The target is holo-[acyl-carrier-protein] synthase from Mycobacteriales.

Target sequence: MNRVGIDIAEVARVEESLALFGPRFTTRVFTSREIDDCAGDARRLTARWAAKEAAVKALRLGPDVPTPPREAEVVGTPHGPELRLHGGLAAHARRQGWIRAELSLTHTDASAAAVVLAELAEPDPGR

Starting nanobody, numbered sequentially along the chain: EVQLVESGGGLVQAGGSLRLSCVASGIDIKDDTLAWYRQPPGNERDWVATIEGGTLYYADSVKGRFTVSRDNAKNTLYLQMNSLEPEDTATYYCWDRYMDIWGQGTLVTVSS

Co-folded model of the target and the binder:
Amino acid sequence: MNRVGIDIAEVARVEESLALFGPRFTTRVFTSREIDDCAGDARRLTARWAAKEAAVKALRLGPDVPTPPREAEVVGTPHGPELRLHGGLAAHARRQGWIRAELSLTHTDASAAAVVLAELAEPDPGR
Amino acid sequence: EVQLVESGGGLVQAGGSLRLSCVASGIDIKDDTLAWYRQPPGNERDWVATIEGGTLYYADSVKGRFTVSRDNAKNTLYLQMNSLEPEDTATYYCWDRYMDIWGQGTLVTVSS
Repeated sequence: MNRVGIDIAEVARVEESLALFGPRFTTRVFTSREIDDCAGDARRLTARWAAKEAAVKALRLGPDVPTPPREAEVVGTPHGPELRLHGGLAAHARRQGWIRAELSLTHTDASAAAVVLAELAEPDPGR
Repeated sequence: EVQLVESGGGLVQAGGSLRLSCVASGIDIKDDTLAWYRQPPGNERDWVATIEGGTLYYADSVKGRFTVSRDNAKNTLYLQMNSLEPEDTATYYCWDRYMDIWGQGTLVTVSS
């Protein structure tokens, strides 16, 4: 069984946050690895934000569940970006039977988008 | 600095109404997902309401009595609480998802 999440985000929002707050913004929203991987590029950071949103959508969590953005981490690899879940989001994914998740990112000068596709084991009949 | 500050709490009799405010500074909350949570005395924090885009979500226990809204000109999230009951007694917190930041809370006490 598969779950999918998609998101599109505005680069201008991230550019404004960077200009106003610098590291105070980036360290709250992104991990140190994400910050290093993006090297200050607002378009890349916006793609990471879209990936976090896409991951939350793929988890299909109710509006009652907090979703700290740093718990959905995007890690650059030679074969492209990968999604890593931590903390509470990782716990939710384990309970749902997530085996693996695939991530694709893209951006223009104005927008960034991300798609998360999760492969799930067959669900427990009780959840 | 980025900060959320709740206000509008207080003592109210059952059946009464209060409007809570959550004023954001250092960030524009116009397009953010924002939520209200509450922590009853001696209990864990419970979800109350969320505004996400144009969609409003409510916990079953408050649906029909509470209304969440946002005033972009004032950069403020509101919680209108009507028909208050003693079990609504709690410290109420707002949360901004984009920055993962919580306010310090405002206490609501509902007496019978």

All structures and binding effects described here are computed, and none has been measured.

Step 1, G26S/Y98L, is predicted to diminish binding. In the starting design, the binder's G26 in CDR1 only grazes target F21, while Y98 in CDR3 lies against target R13, F25 and W49 and hydrogen bonds to S17. Leucine has neither the ring nor the hydroxyl, a plausible cost, but the variant cannot be placed reliably and either substitution could be responsible. The starting design remains the current lead.

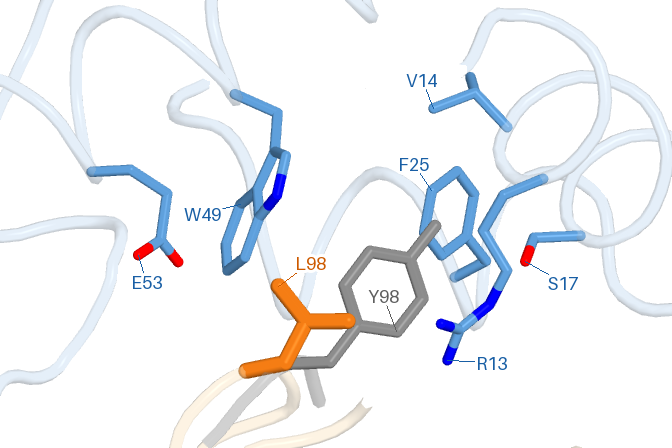
Y98L overlaid on the earlier pose, with the old side chain in gray, the new one in orange, and target residues including R13, S17, F25 and W49 in blue. These views use one predicted model apiece and draw its polar contacts as dashes; only those that persist from model to model count as bonds in the text.

Step 2 tries D28Y/T50V, which is computed to be unfavorable and is dropped. The binder's D28 in CDR1 makes a backbone hydrogen bond to target R13, and T50 in CDR2 touches target P63 and hydrogen bonds to its backbone. Valine keeps threonine's shape without its hydroxyl, which may matter beside an exposed loop backbone. The variant's position is too uncertain to check this.

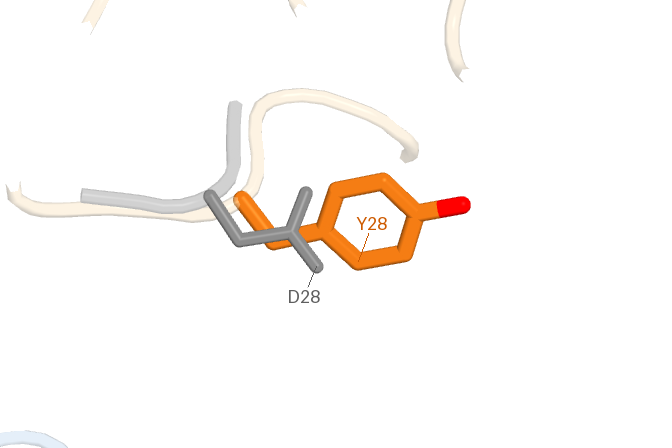
D28Y overlaid on the earlier pose, with no target residue near enough to draw.

In step 3, G26N/Y98K is predicted to boost binding and becomes the current lead. N26 brushes target F21 much as glycine did, and K98 keeps only the W49 contact of the former tyrosine. The binder's D31 takes over from D32 in a salt bridge with target R13, and its R97 adds contacts with target T67, including a backbone hydrogen bond. The binder's V2 loses F21, and D28 loses its bond to R13. The benefit may come from these neighboring adjustments, since neither new side chain adds a contact.

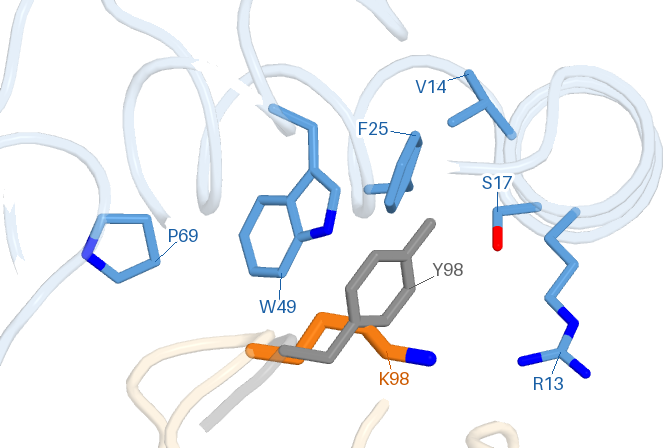
Y98K among target R13, S17, F25, W49 and P69.

With N26L/K98R in step 4, the nanobody is far less likely to bind, by the model, so both substitutions are discarded. Leucine removes a polar amide near target F21, and arginine keeps the charge beside target W49 but ends in a broader group. No dependable complex emerges to show which is the problem.

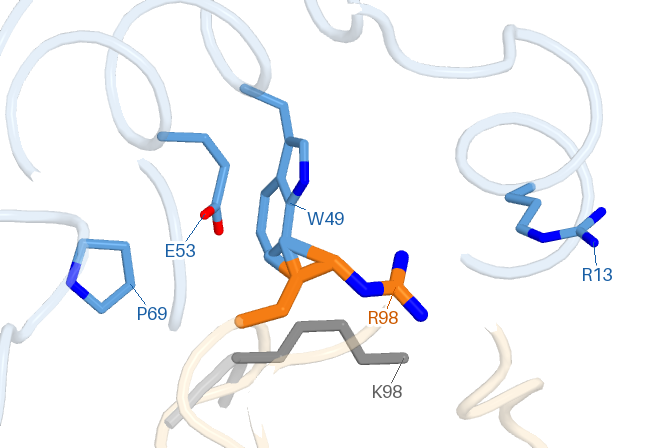
K98R near target R13, W49, E53 and P69.

Step 5, W95R/D100E, is predicted to be very harmful and is not kept. In CDR3, the binder's W95 rests against target P66 and T67, and D100 against target P68. Proline rings stack well on aromatic faces, so trading tryptophan for a flexible, charged chain is the likelier cause. The longer acid at 100 cannot be cleared, however, as the binding mode is unresolved.

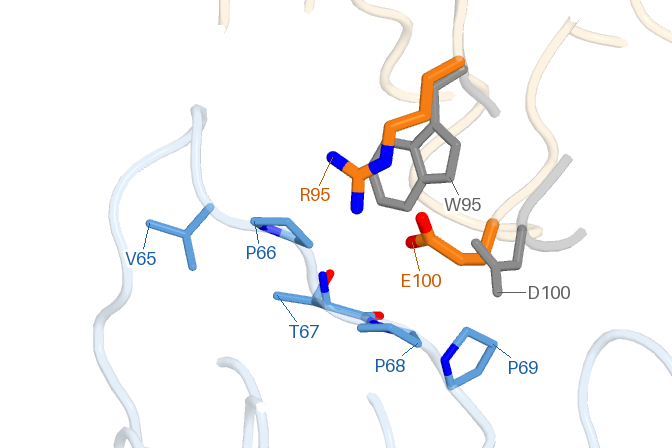
W95R and D100E beside the target loop from V65 to P69.

D31S/R97K, step 6, is computed to be strongly unfavorable, leaving the current lead in place. The binder's D31 pairs with target R13, while R97 forms a salt bridge with target E53 and hydrogen bonds to both the side chain and backbone of T67. Serine gives up the first charge pair, and lysine probably cannot reach as many partners as arginine's branched tip. The model finds no convincing placement.

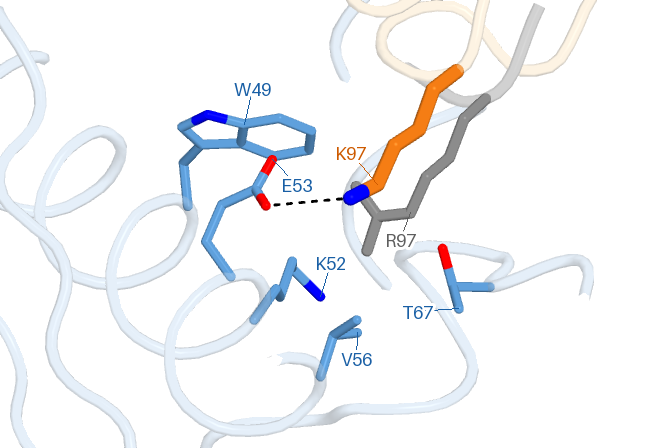
R97K with target W49, K52, E53, V56 and T67.

Step 7 introduces D28N/E52K, which is predicted to be helpful and becomes the current lead. Neither binder residue holds a consistent contact beforehand. Afterward N28 skims target F21, K52 in CDR2 still has no regular partner, and the binder's T50 no longer presses against target P63. The substitutions make the binder more positive, but the contacts do not explain the gain.

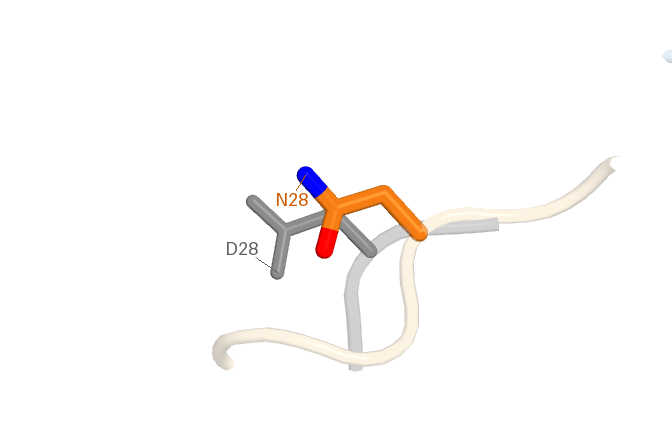
D28N, with no target residue within drawing distance.

In step 8, W95F/I101L is predicted to diminish binding sharply and is set aside. The binder's W95 covers target P66 and T67, and I101 in CDR3 leans on target R28. Both substitutions look conservative, yet no reliable pose survives. Phenylalanine may offer too small a face for the loop, although the altered branching at 101 could also contribute.

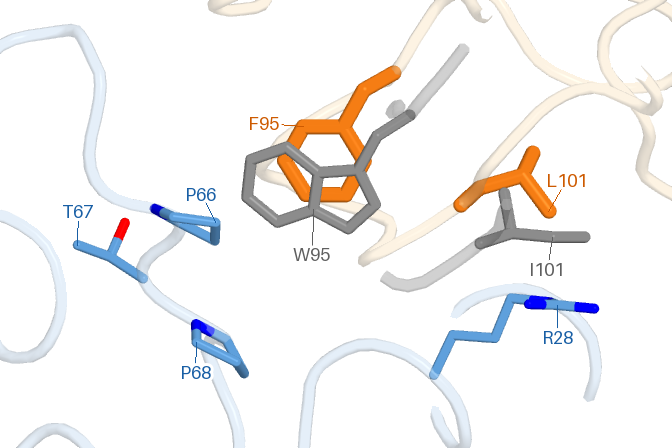
W95F and I101L with target R28, P66, T67 and P68.

Step 9, D31Y/I101T, makes the nanobody more likely to bind, by the model, and is carried forward as the current lead. The binder's D31 no longer holds its salt bridge consistently, whereas Y31 lies against target R13, a natural partner for an aromatic ring. T101 replaces a nonpolar contact with a hydrogen bond to target R28. The binder's N28 also settles against F21 and K98 reaches F25, while D100 loses a backbone bond to target R28. Both new side chains suit an arginine, so either or both may account for the gain.

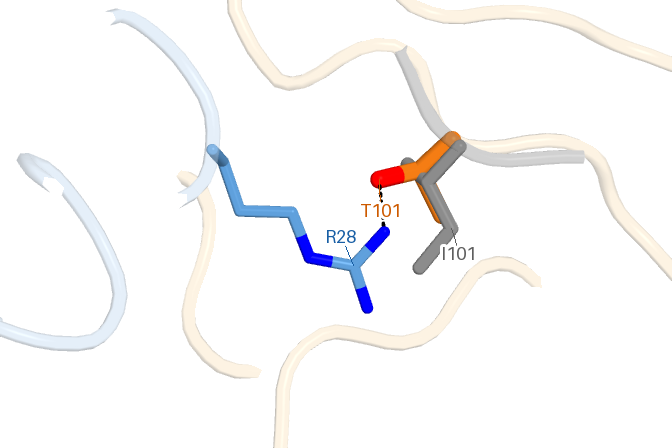
I101T beside target R28.

Y57S/T101Q in step 10 is computed to be highly unfavorable and is not adopted. S57 in the binder's CDR2 still touches target P63, and Q101 still hydrogen bonds to target R28. Elsewhere, the binder's V2 parts from target R28 and its N28 from target F21. Serine presumably covers the proline less well than tyrosine, and the longer glutamine may shift its neighbors, so keeping the same partners need not mean keeping the same fit.

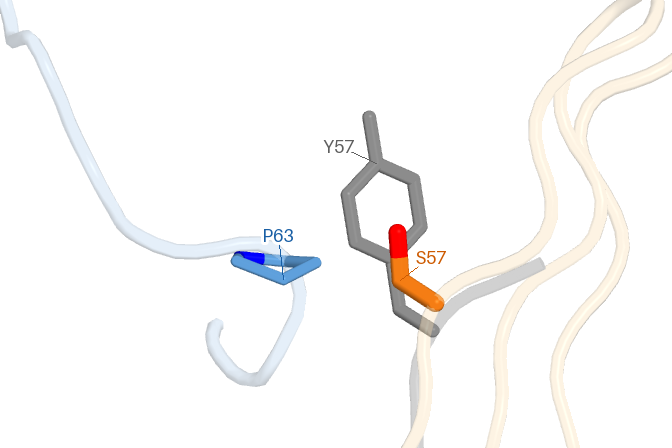
Y57S next to target P63.

Step 11, I27L/D100S, is predicted to be harmful, and the current lead stands. Binder position 27 in CDR1 makes only glancing contact with target F21 as either residue. D100 sits against target P68, whereas the smaller S100 only brushes target R28, P68 and P69. That looser fit is the visible difference and a possible cause.

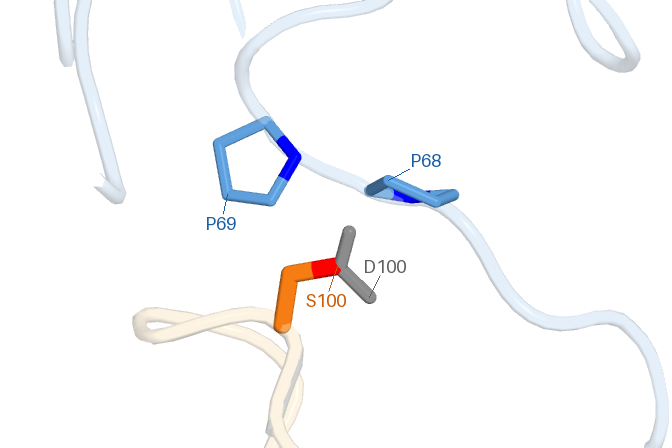
D100S beside target P68 and P69.

For step 12, R97K/T101I is predicted to diminish binding greatly and is dropped. The substitutions disturb the binder's links to target E53 and T67 and remove the hydroxyl facing target R28, and the complex becomes uncertain. Earlier leads carry I101 and still have a defined pose, so suspicion falls mainly on lysine at 97, as in step 6.

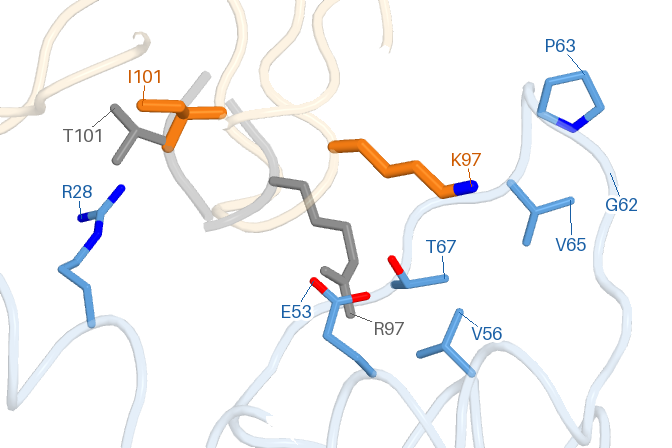
R97K and T101I with target residues including R28, E53, V56 and T67.

Step 13 combines N26L/T50I, which is computed to be very unfavorable and is not retained. In the current lead, the binder's N26 rests on target F21, and T50 both touches P63 and hydrogen bonds to its backbone. Nonpolar residues might seem to suit these partners, but the variant has no trustworthy placement. Lost polar groups at either site could be the reason.

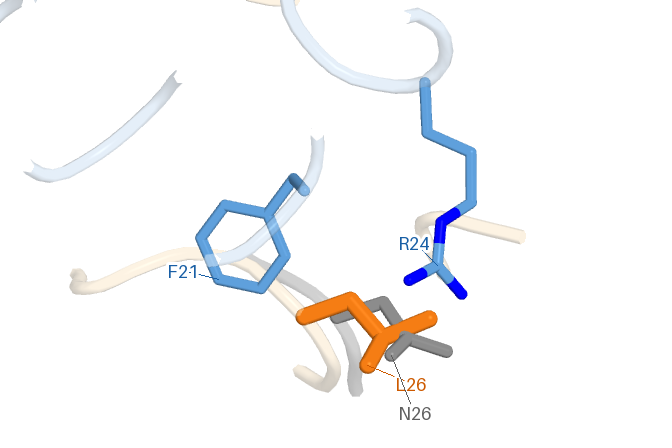
N26L overlaid on the earlier pose, near target F21 and R24.

N26G/T50I, step 14, is also much less likely to bind, by the model, and is discarded. Here the binder adopts a shifted pose. G26 only skims target F21 and R24, and I50 touches P63 and D64 without threonine's hydrogen bond. In the binder's framework, W47 loses its contact and hydrogen bond with P63, and Y37 comes off P66. New CDR3 contacts, a salt bridge from K98 to target E53 and M99 against target V29, do not compensate. Together with steps 2 and 13, this suggests that T50's hydroxyl helps align the binder on the target loop.

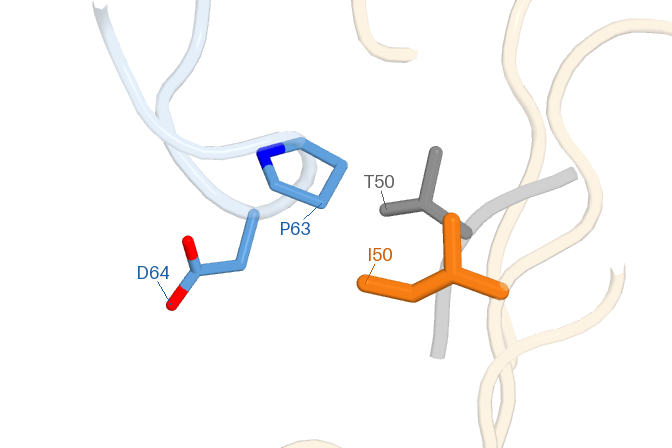
T50I against target P63 and D64.

In step 15, Y31N/R97L is predicted to be severely harmful, so the current lead is unchanged. Asparagine removes the binder's ring from target R13, and leucine can make neither the salt bridge to target E53 nor side-chain hydrogen bonds to T67. Either loss could explain why the model cannot settle on a complex.

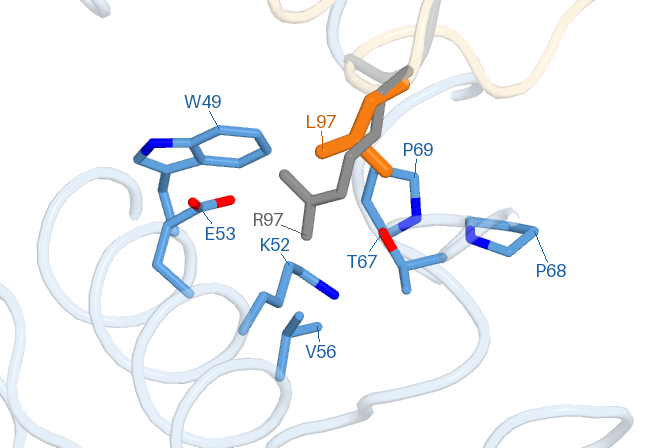
R97L overlaid on the earlier pose, among target residues including W49, E53, V56 and T67.

Step 16, R97H/T101D, is computed to be strongly unfavorable and goes no further. An aspartate at binder position 101 could in principle pair with target R28, but no credible pose shows it doing so. Histidine is shorter than arginine and mostly neutral, so it probably cannot link target E53 and T67. Lysine, leucine and histidine at 97 all accompany large predicted losses, though each comes with a second substitution.

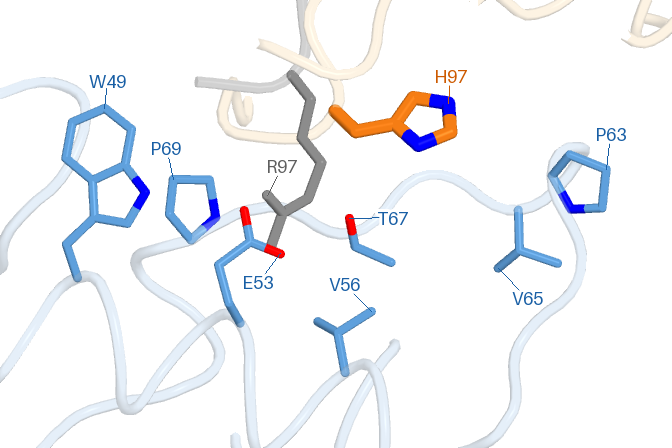
R97H with target residues including W49, E53, V56 and T67.

With I27H/W95M in step 17, binding is predicted to diminish steeply, and the pair is left behind. The binder's I27 is marginal to target F21, while W95 spans target P66, T67 and P68. The variant's placement is unclear, but methionine, like arginine and phenylalanine before it, lacks tryptophan's broad double ring, which may be what this stretch needs.

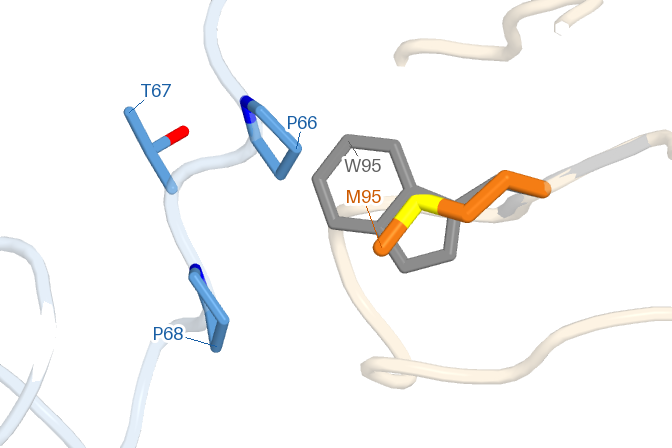
W95M overlaid on the earlier pose, beside target P66, T67 and P68.

Step 18, I27P/Y31K, is predicted to be very harmful and is not kept. Proline could distort the binder's CDR1 near target F21, and lysine puts a positive charge where tyrosine meets target R13. Both explanations are inferences, as the model gives no firm arrangement for the complex.

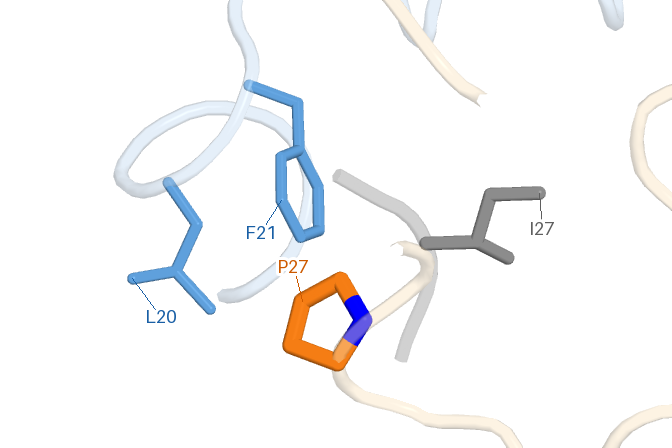
I27P overlaid on the earlier pose, near target L20 and F21.

The best design overall comes from step 9 and carries G26N/D28N/D31Y/E52K/Y98K/I101T. Its interface is modelled with confidence, and by the model it is far more likely to bind than the starting nanobody.

Best design: EVQLVESGGGLVQAGGSLRLSCVASNINIKYDTLAWYRQPPGNERDWVATIKGGTLYYADSVKGRFTVSRDNAKNTLYLQMNSLEPEDTATYYCWDRKMDTWGQGTLVTVSS

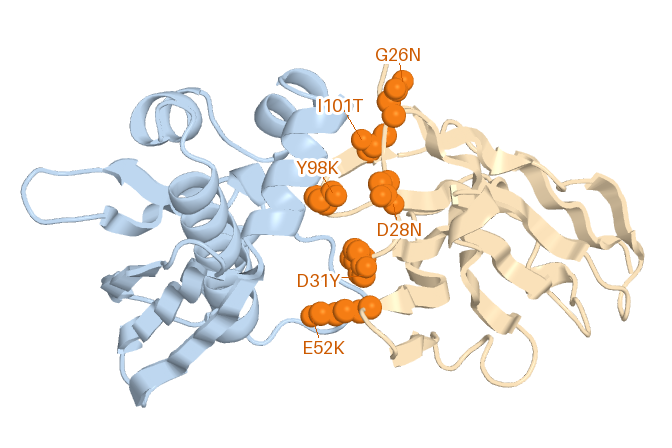
The whole final complex, with the target in pale blue, the binder in pale orange and the side chains that differ from the start as orange spheres.

The predictions favor a binder that holds the target's proline-rich loop, P63 to P68, with aromatic surfaces and hydrogen bonds. The binder's W95 covers P66 to P68, and Y57 meets P63. Its Y37, W47 and T50 bond to the backbone at target P63 and D64, so the framework is part of the binding surface. Arginine at binder position 97 ties this loop to the neighboring helix through target T67 and E53, and D100 rests against target P68.

On the target's helices, the predictions favor tyrosine at binder position 31 against R13, asparagines at 26 and 28 against F21, and lysine at 98 along F25 and W49. The binder's M99 lies against target F25 and R28, and the small hydroxyl side chain of T101 bonds to that same arginine. K52 is carried along without a demonstrated role.

The predictions argue most consistently against replacing the binder's R97 or W95, even with similar residues, and against nonpolar side chains at 50. Leucine at 26, serine at 57 or 100, and proline at 27 also appear only in designs with poorer predicted binding. Since substitutions are always tried in pairs, the patterns that recur across steps deserve the most weight.